Mutational review of a minibinder against Cys-tRNA(Pro)/Cys-tRNA(Cys) deacylase

The binder covered a surface of Cys-tRNA(Pro)/Cys-tRNA(Cys) deacylase that combined a nonpolar patch of methionine, leucine and proline with a tyrosine, accessible backbone groups and several charged side chains, mostly basic. All structures and binding effects described here were computed, and none was measured.

Target sequence: MTPALDLLKKVRAEHRIHSYEHDPKAASYGLEAAEKLGLDPAQVFKTLLASSEKGELLVAVVPVVGSLDLKALAHAAGVKKVEMADPAAAQRSTGYLLGGISPLGQKKRLRTFIDITAQPFPTIFVSAGRRGLEVELSAAVLAEHTQATFAPIGRA

Starting binder, 79 residues: MTEEELRRQARRFRRRQARRAREVYREARAGRLSPEERERAIEEFAGIFDMMDAQVPDDPEEARALRARINRAIALLER

Structure prediction before any mutation:
Amino acid sequence: MTPALDLLKKVRAEHRIHSYEHDPKAASYGLEAAEKLGLDPAQVFKTLLASSEKGELLVAVVPVVGSLDLKALAHAAGVKKVEMADPAAAQRSTGYLLGGISPLGQKKRLRTFIDITAQPFPTIFVSAGRRGLEVELSAAVLAEHTQATFAPIGRA
Amino acid sequence: MTEEELRRQARRFRRRQARRAREVYREARAGRLSPEERERAIEEFAGIFDMMDAQVPDDPEEARALRARINRAIALLER
């Protein structure tokens, strides 16, 4: 179905798939997912890409109710500075369209950081690789299959 | 990272996205985008708002103008 779901099935990771009919006019994909699925917005996470000063792409998973803290991400990654990735490079490297990036099953292996606010929840929700398709899984399982580091990279 | 570096990043990002939005709008008006290209453009633009939110708010008026331009492009693509 998607590379993210194919990965989870292949490794037999515990997860649940959720789908909803997306509205093309929605300005925030993550808030739409929370509303349409009846979820606590703090439990829903978006996936963004940033680029370091040396051109390394980094994957950041932060709550949909907040934004990515670029200084915090640079610190967590041990790099001098980061900026938001070029959209074309982000899509090419991950194999996903920007509005549906999953941290799972990306075309290239990229260092991945998950905001620490994910840890207290029994499960969280991230895109499964296209708009209108979410996957629910524990933050620990997500970190295992993305080789992610937890860090305080989000801001309210 | 310095405040000036962050401001430069924000301005560069907005200029690139404004250029992209104008290009897509023109292609859509001309009928030169396939249904698949239209869907990809909508998804790309929707993802841009979260990336804009990560930028420092160095020029709120220019940021609002860019959001308006993107929304206008999305509206055309959805017709």

The binder's first helix lay along target Lys81, Val82, Glu83 and Pro87. Its second crossed target Met84, Leu97 and Leu98 and reached Tyr29 and Lys46, while its third touched target Pro24. Every mutation was made in the binder, on the running best at the time.

1. Met51→Leu changed a second-helix residue that rested against target Met84, Ala85 and Leu98. Predicted target binding was greatly diminished, and the starting design was kept. The variant had no reliable bound position, suggesting that branched leucine fitted this patch less well than the longer, flexible methionine.

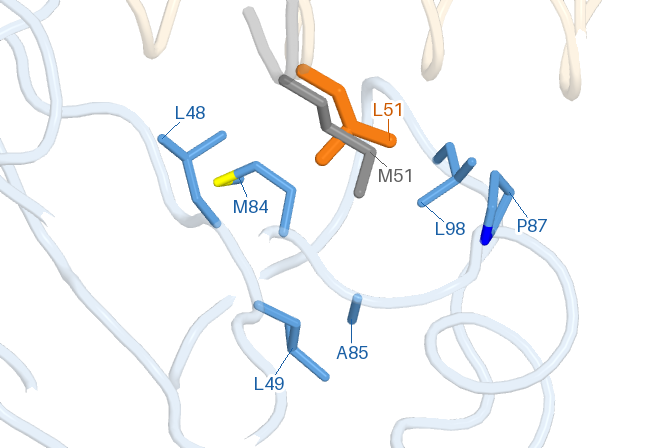
Met51→Leu, with the old side chain in gray, the new one in orange and target residues, including Met84, Ala85 and Leu98, in blue. These views use one predicted model apiece and draw its polar contacts as dashes; the text follows the consensus of the predictions, so the two can differ.

2. Asn71→Arg replaced a third-helix residue that had no consistent contact with the target. The variant was predicted to perform better than the running best and was carried forward. Arg71 just grazed target Ala27. Its greater reach may have helped, although so light a contact hardly explained the gain.

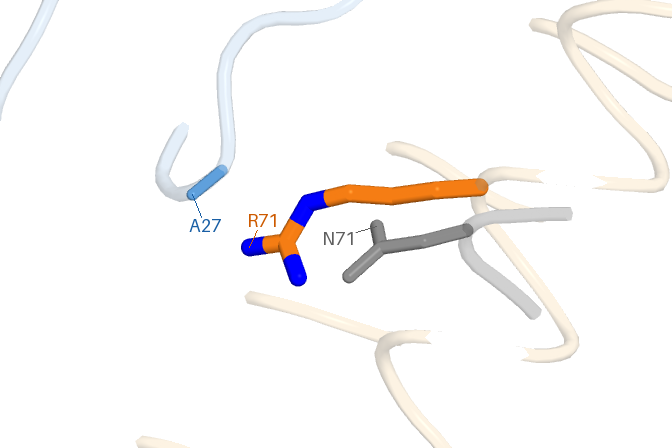
Asn71→Arg beside target Ala27.

3. Ala54→Gly removed a second-helix methyl group that sat against target Met84. The binder bearing it was predicted to engage the target far less tightly than the running best, and was dropped. No dependable complex emerged. Glycine probably gave up a close nonpolar fit and may also have loosened the helix.

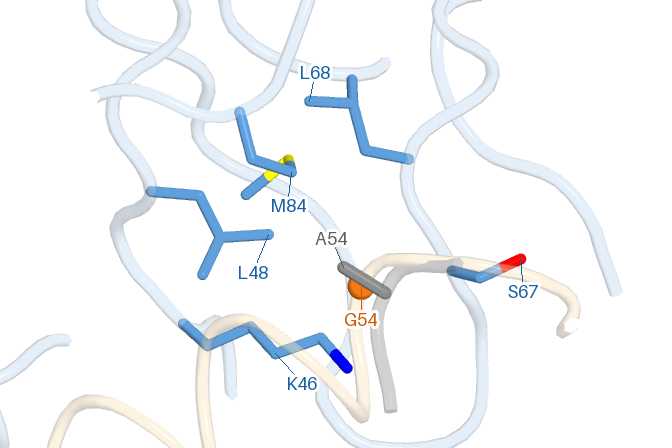
Ala54→Gly among target Leu48, Leu68 and Met84.

4. Phe13→Ile exchanged a first-helix aromatic ring that leaned on target Met84. This form was computed to grip the target far less tightly and was set aside. It could not be placed with confidence, perhaps because the shorter isoleucine could not cover the same surface as the ring.

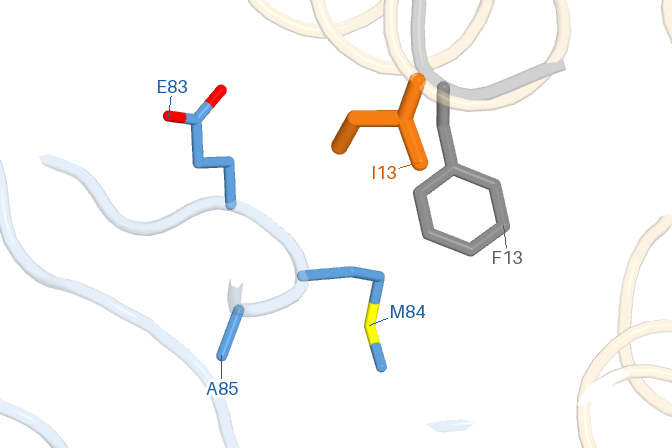
Phe13→Ile, laid onto the earlier design's pose, near target Glu83, Met84 and Ala85.

5. Arg12→Pro replaced the first-helix residue that formed a salt bridge with target Glu83. Modelled binding was sharply diminished, so Arg12 stayed. The bound arrangement became uncertain. Proline lacks both the positive charge and the backbone hydrogen that a helix needs, and either could have been responsible.

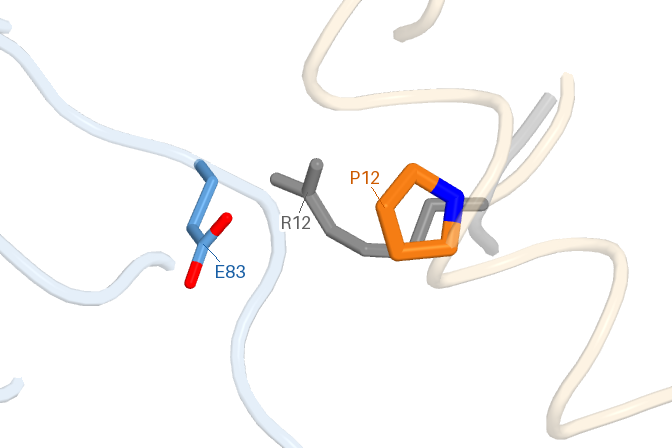
Arg12→Pro opposite target Glu83.

6. Asp53→Ser altered a second-helix residue in light contact with target Lys46 and Ser67. Against the target, the variant was predicted to perform worse than the running best and was not kept. Serine retained both contacts and brushed target Gly66, so the cost may have come from removing a negative charge near the lysine.

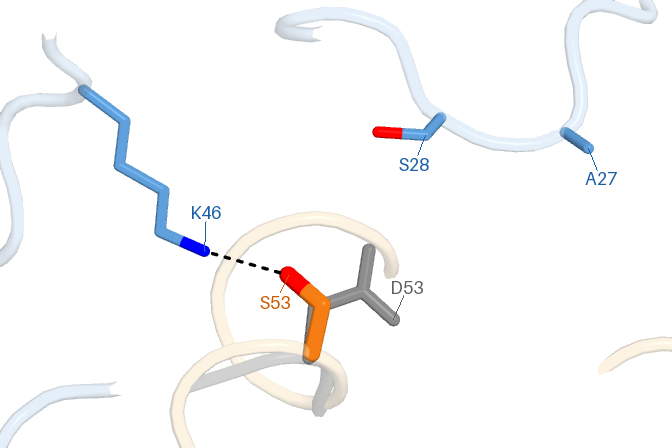
Asp53→Ser with target Ala27, Ser28 and Lys46.

7. Glu44→Leu + Gly47→Asn + Arg71→Asp changed three lightly engaged residues: Glu44 skimmed target Gln91 and Leu98, Gly47 target Leu98 and Gly99, and Arg71 target Ala27. This binder was expected to engage the target far less tightly than the running best and was discarded. It had no convincing bound position. Crowding at position 47 was plausible, but no mutation was tested alone.

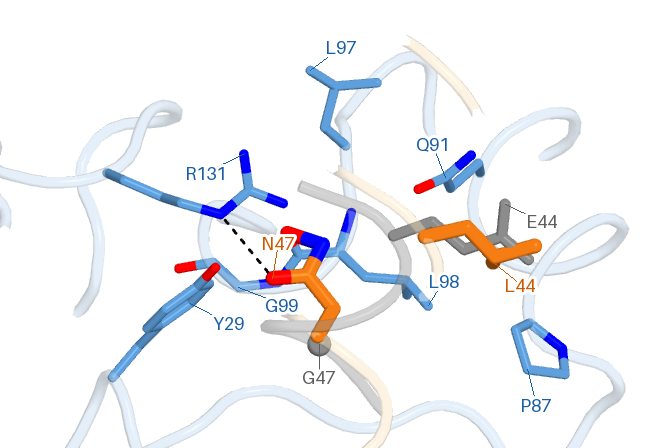
Gly47→Asn + Glu44→Leu near target Gln91, Leu98 and Gly99.

8. Arg40→Asp reversed the charge of a second-helix residue lying against target Leu97. This form was predicted to grip the target far more tightly and became the running best. Asp40 kept that contact, while binder Glu43 settled against target Gly99 and gained hydrogen bonds to the backbone of target Gly100 and Arg131. Binder Gln55 lost its contact with target Met84. An acidic side chain probably suited this basic surface better, letting the neighbouring helical turn seat more closely.

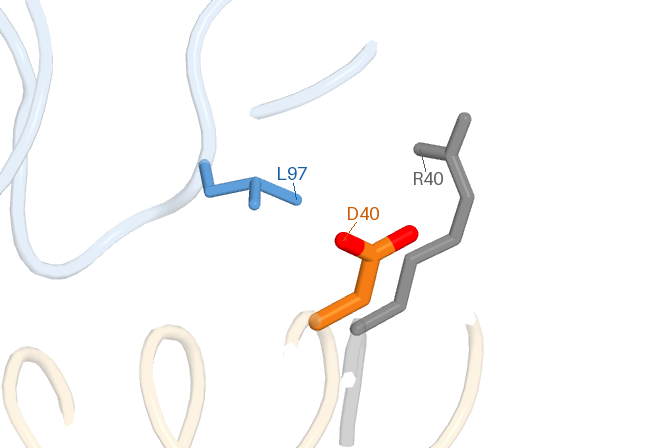
Arg40→Asp beside target Leu97.

9. Arg12→Lys + Phe13→His + Glu44→Ile involved Arg12's salt bridge to target Glu83, Phe13's light contacts with target Met84 and Ala85, and Glu44's with target Pro87, Gln91 and Leu98. Computed binding was greatly diminished, and the set was dropped. With no trustworthy complex and three simultaneous changes, the cause remained unresolved.

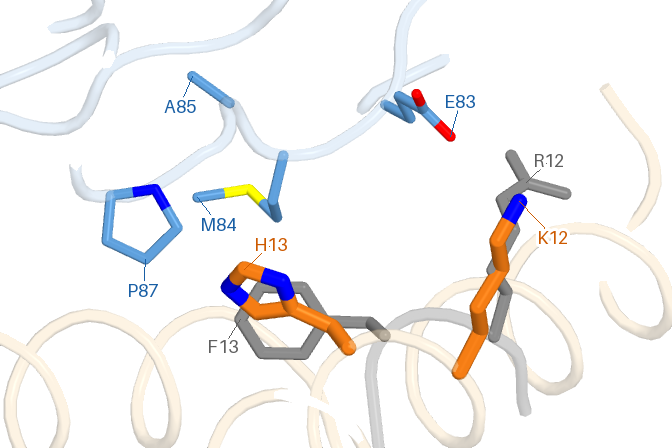
Phe13→His + Arg12→Lys with target Glu83, Met84, Ala85 and Pro87.

10. Met1→Gln changed the binder's first residue, which lay against target Lys71 and Lys81. The variant was predicted to perform on par with the running best and was not adopted. Gln1 made no lasting contact, but binder Phe13 met target Pro87 and binder Gln55 met target Met84, possibly offsetting the loss.

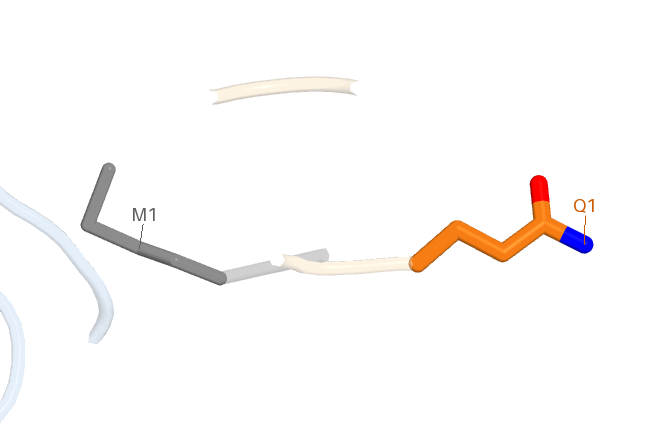
Met1→Gln, with the old binder laid onto the new pose and no target residue near enough to draw.

11. Met1→Trp put a large ring in place of the same methionine beside target Lys71 and Lys81. The binder bearing it was modelled as engaging the target less tightly than the running best, so Met1 remained. Tryptophan touched both lysines and target Val82, but binder Gln9 lost its hydrogen bond to that valine's backbone. The added bulk may have displaced it.

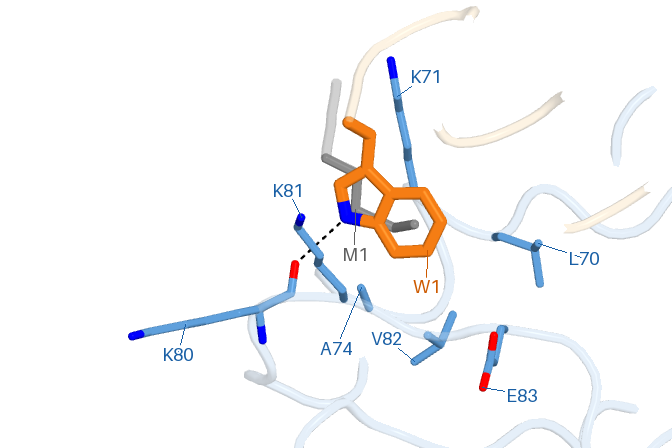
Met1→Trp among target Lys71, Lys81 and Val82.

12. Ala46→Val enlarged a second-helix residue that sat on target Tyr29. This form was predicted to grip the target far less tightly and was rejected. Valine still met the tyrosine and also reached target Arg131, so the contacts did not account for the decline.

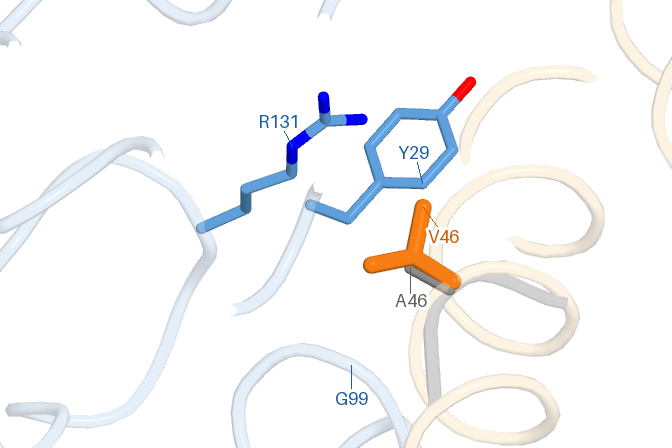
Ala46→Val with target Tyr29, Gly99 and Arg131.

13. Asp40→Ile + Asp50→Asn + Ala54→Phe altered second-helix residues touching target Leu97, Lys46 and Met84, respectively. Predicted binding fell steeply, and none was retained. No reliable complex was found. Removing two negative charges near a basic surface, or forcing a ring into alanine's space, could each have contributed.

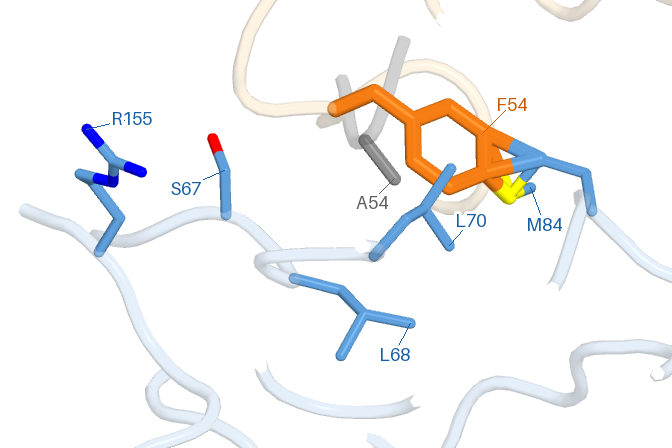
Ala54→Phe among target Leu68, Leu70, Met84 and Arg155.

14. Gln17→Lys added a charge to a first-helix position that only grazed target Pro87. Against the target, the variant was computed to perform far worse than the running best and was dropped. Its placement was uncertain. The slight original contact did not explain this, though extra positive charge may have been unwelcome.

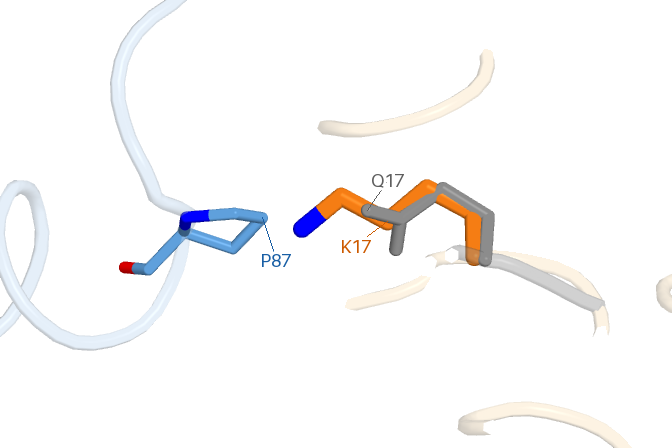
Gln17→Lys, laid onto the earlier design's pose, beside target Pro87.

15. Met51→Ala shortened the side chain nestled against target Met84, Ala85 and Leu98. This binder was predicted to engage the target far less tightly than the running best, so methionine stayed. Alanine merely brushed target Leu48 and Met84, and binder Phe49 lost contact with target Tyr29. The nonpolar patch was probably left underfilled.

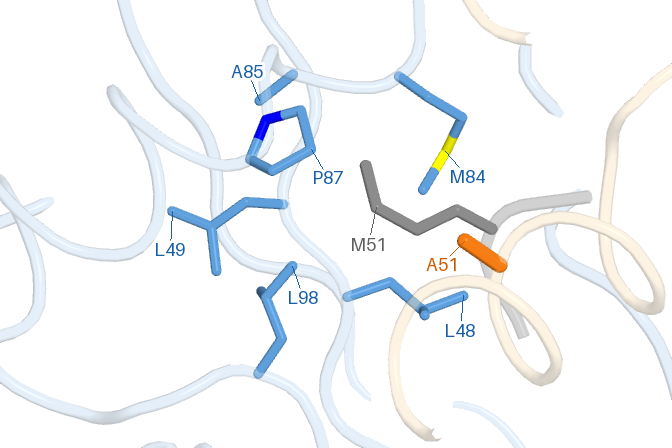
Met51→Ala with target Leu48, Met84, Ala85 and Leu98.

16. Met1→Ala + Asp53→Asn + Arg71→Trp spanned the binder. Met1 rested on target Lys71 and Lys81, Asp53 lightly touched target Lys46, Ser67 and Arg155, and Arg71 skimmed target Ala26 and Ala27. This form was expected to grip the target far less tightly and was discarded. It lacked a credible bound position, and the three effects could not be separated.

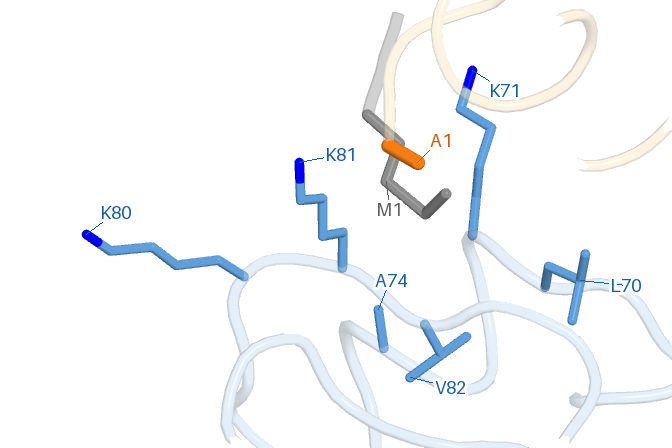
Met1→Ala, laid onto the earlier design's pose, near target Lys71, Lys81 and Val82.

17. Met51→Leu was tried again, now alongside Asp40 and Arg71, with the methionine still against target Met84, Ala85 and Leu98. Modelled binding was greatly diminished, leaving the running best unchanged. Leucine met target Leu48 and Met84 but no longer Ala85 or Leu98, while binder Glu78 gained a contact with target Lys25. Methionine's shape therefore seemed to matter beyond its nonpolar character.

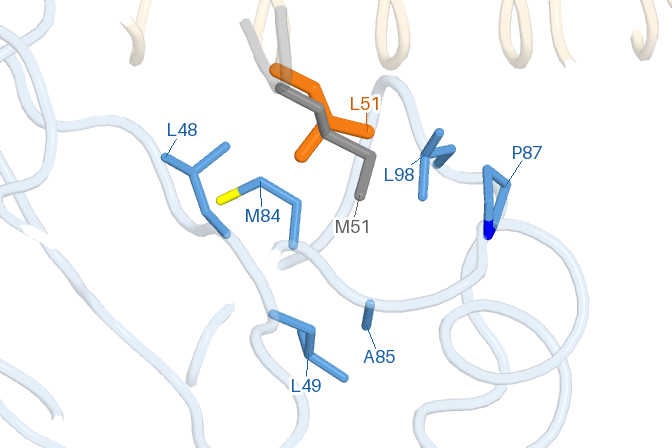
Met51→Leu among target Leu48, Met84, Ala85 and Leu98.

18. Met1→Gln + Ala46→Ile + Ile48→Leu changed the residues contacting target Lys71 and Lys81, target Tyr29, and target Pro87 and Leu98, respectively. The variant was predicted to perform better than the running best and replaced it. Gln1 lay against target Lys81 and hydrogen-bonded to the backbone of target Val82. Ile46 touched target Tyr29 and Arg131, and Leu48 kept its predecessor's partners. Elsewhere, binder Gln17 settled on target Pro87, the binder's Ala54 backbone hydrogen-bonded to target Arg155, and binder Arg71 bonded to the backbone of target Ala26. Since Gln1 alone had been neutral and Val46 had fared poorly with the same partners as Ile46, the gain may have reflected a joint adjustment of the fit.

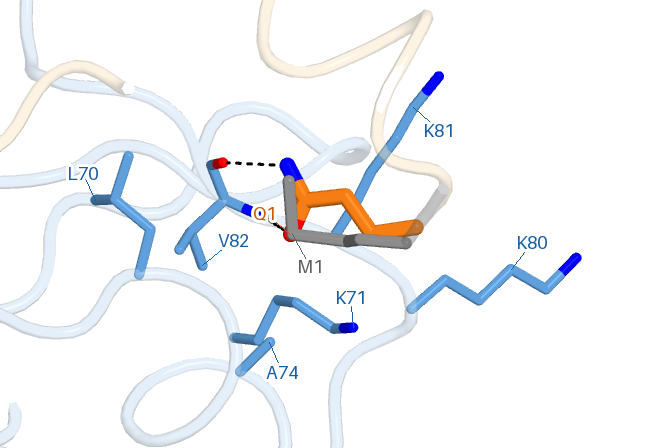
Met1→Gln with target Lys71, Lys81 and Val82.

The overall best came from trial 18 and carried Met1→Gln + Arg40→Asp + Ala46→Ile + Ile48→Leu + Asn71→Arg. It was predicted to bind far better than the start, with a confidently modelled interface.

Final sequence: QTEEELRRQARRFRRRQARRAREVYREARAGRLSPEEREDAIEEFIGLFDMMDAQVPDDPEEARALRARIRRAIALLER

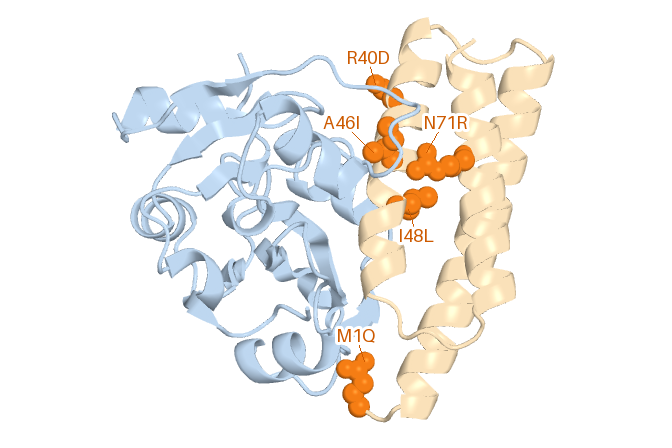
The whole final complex, with the target in pale blue, the binder in pale orange and side chains that differ from the start as orange spheres.

The predictions favored a nonpolar centre around target Met84, made of flexible Met51, small Ala54 and aromatic Phe13, with Leu48 against target Pro87 and Leu98. Around it, they favored an acidic residue at binder position 40 and arginine at 71, the two individually supported gains, and keeping Arg12, Gln17 and Asp53. In the final model, binder Glu5, Arg12 and Asp50 paired with target Lys81, Glu83 and Lys46, while binder Gln1, Gln9, Glu43 and Arg71 hydrogen-bonded to the target's backbone. Binder Ile46, Phe49, Arg71 and Ile74 gathered on target Tyr29, although Ile46 was supported only in combination. The predictions weighed against leucine or alanine at binder position 51, glycine at 54, isoleucine at 13, proline at 12, lysine at 17, serine at 53, tryptophan at 1 and valine alone at 46.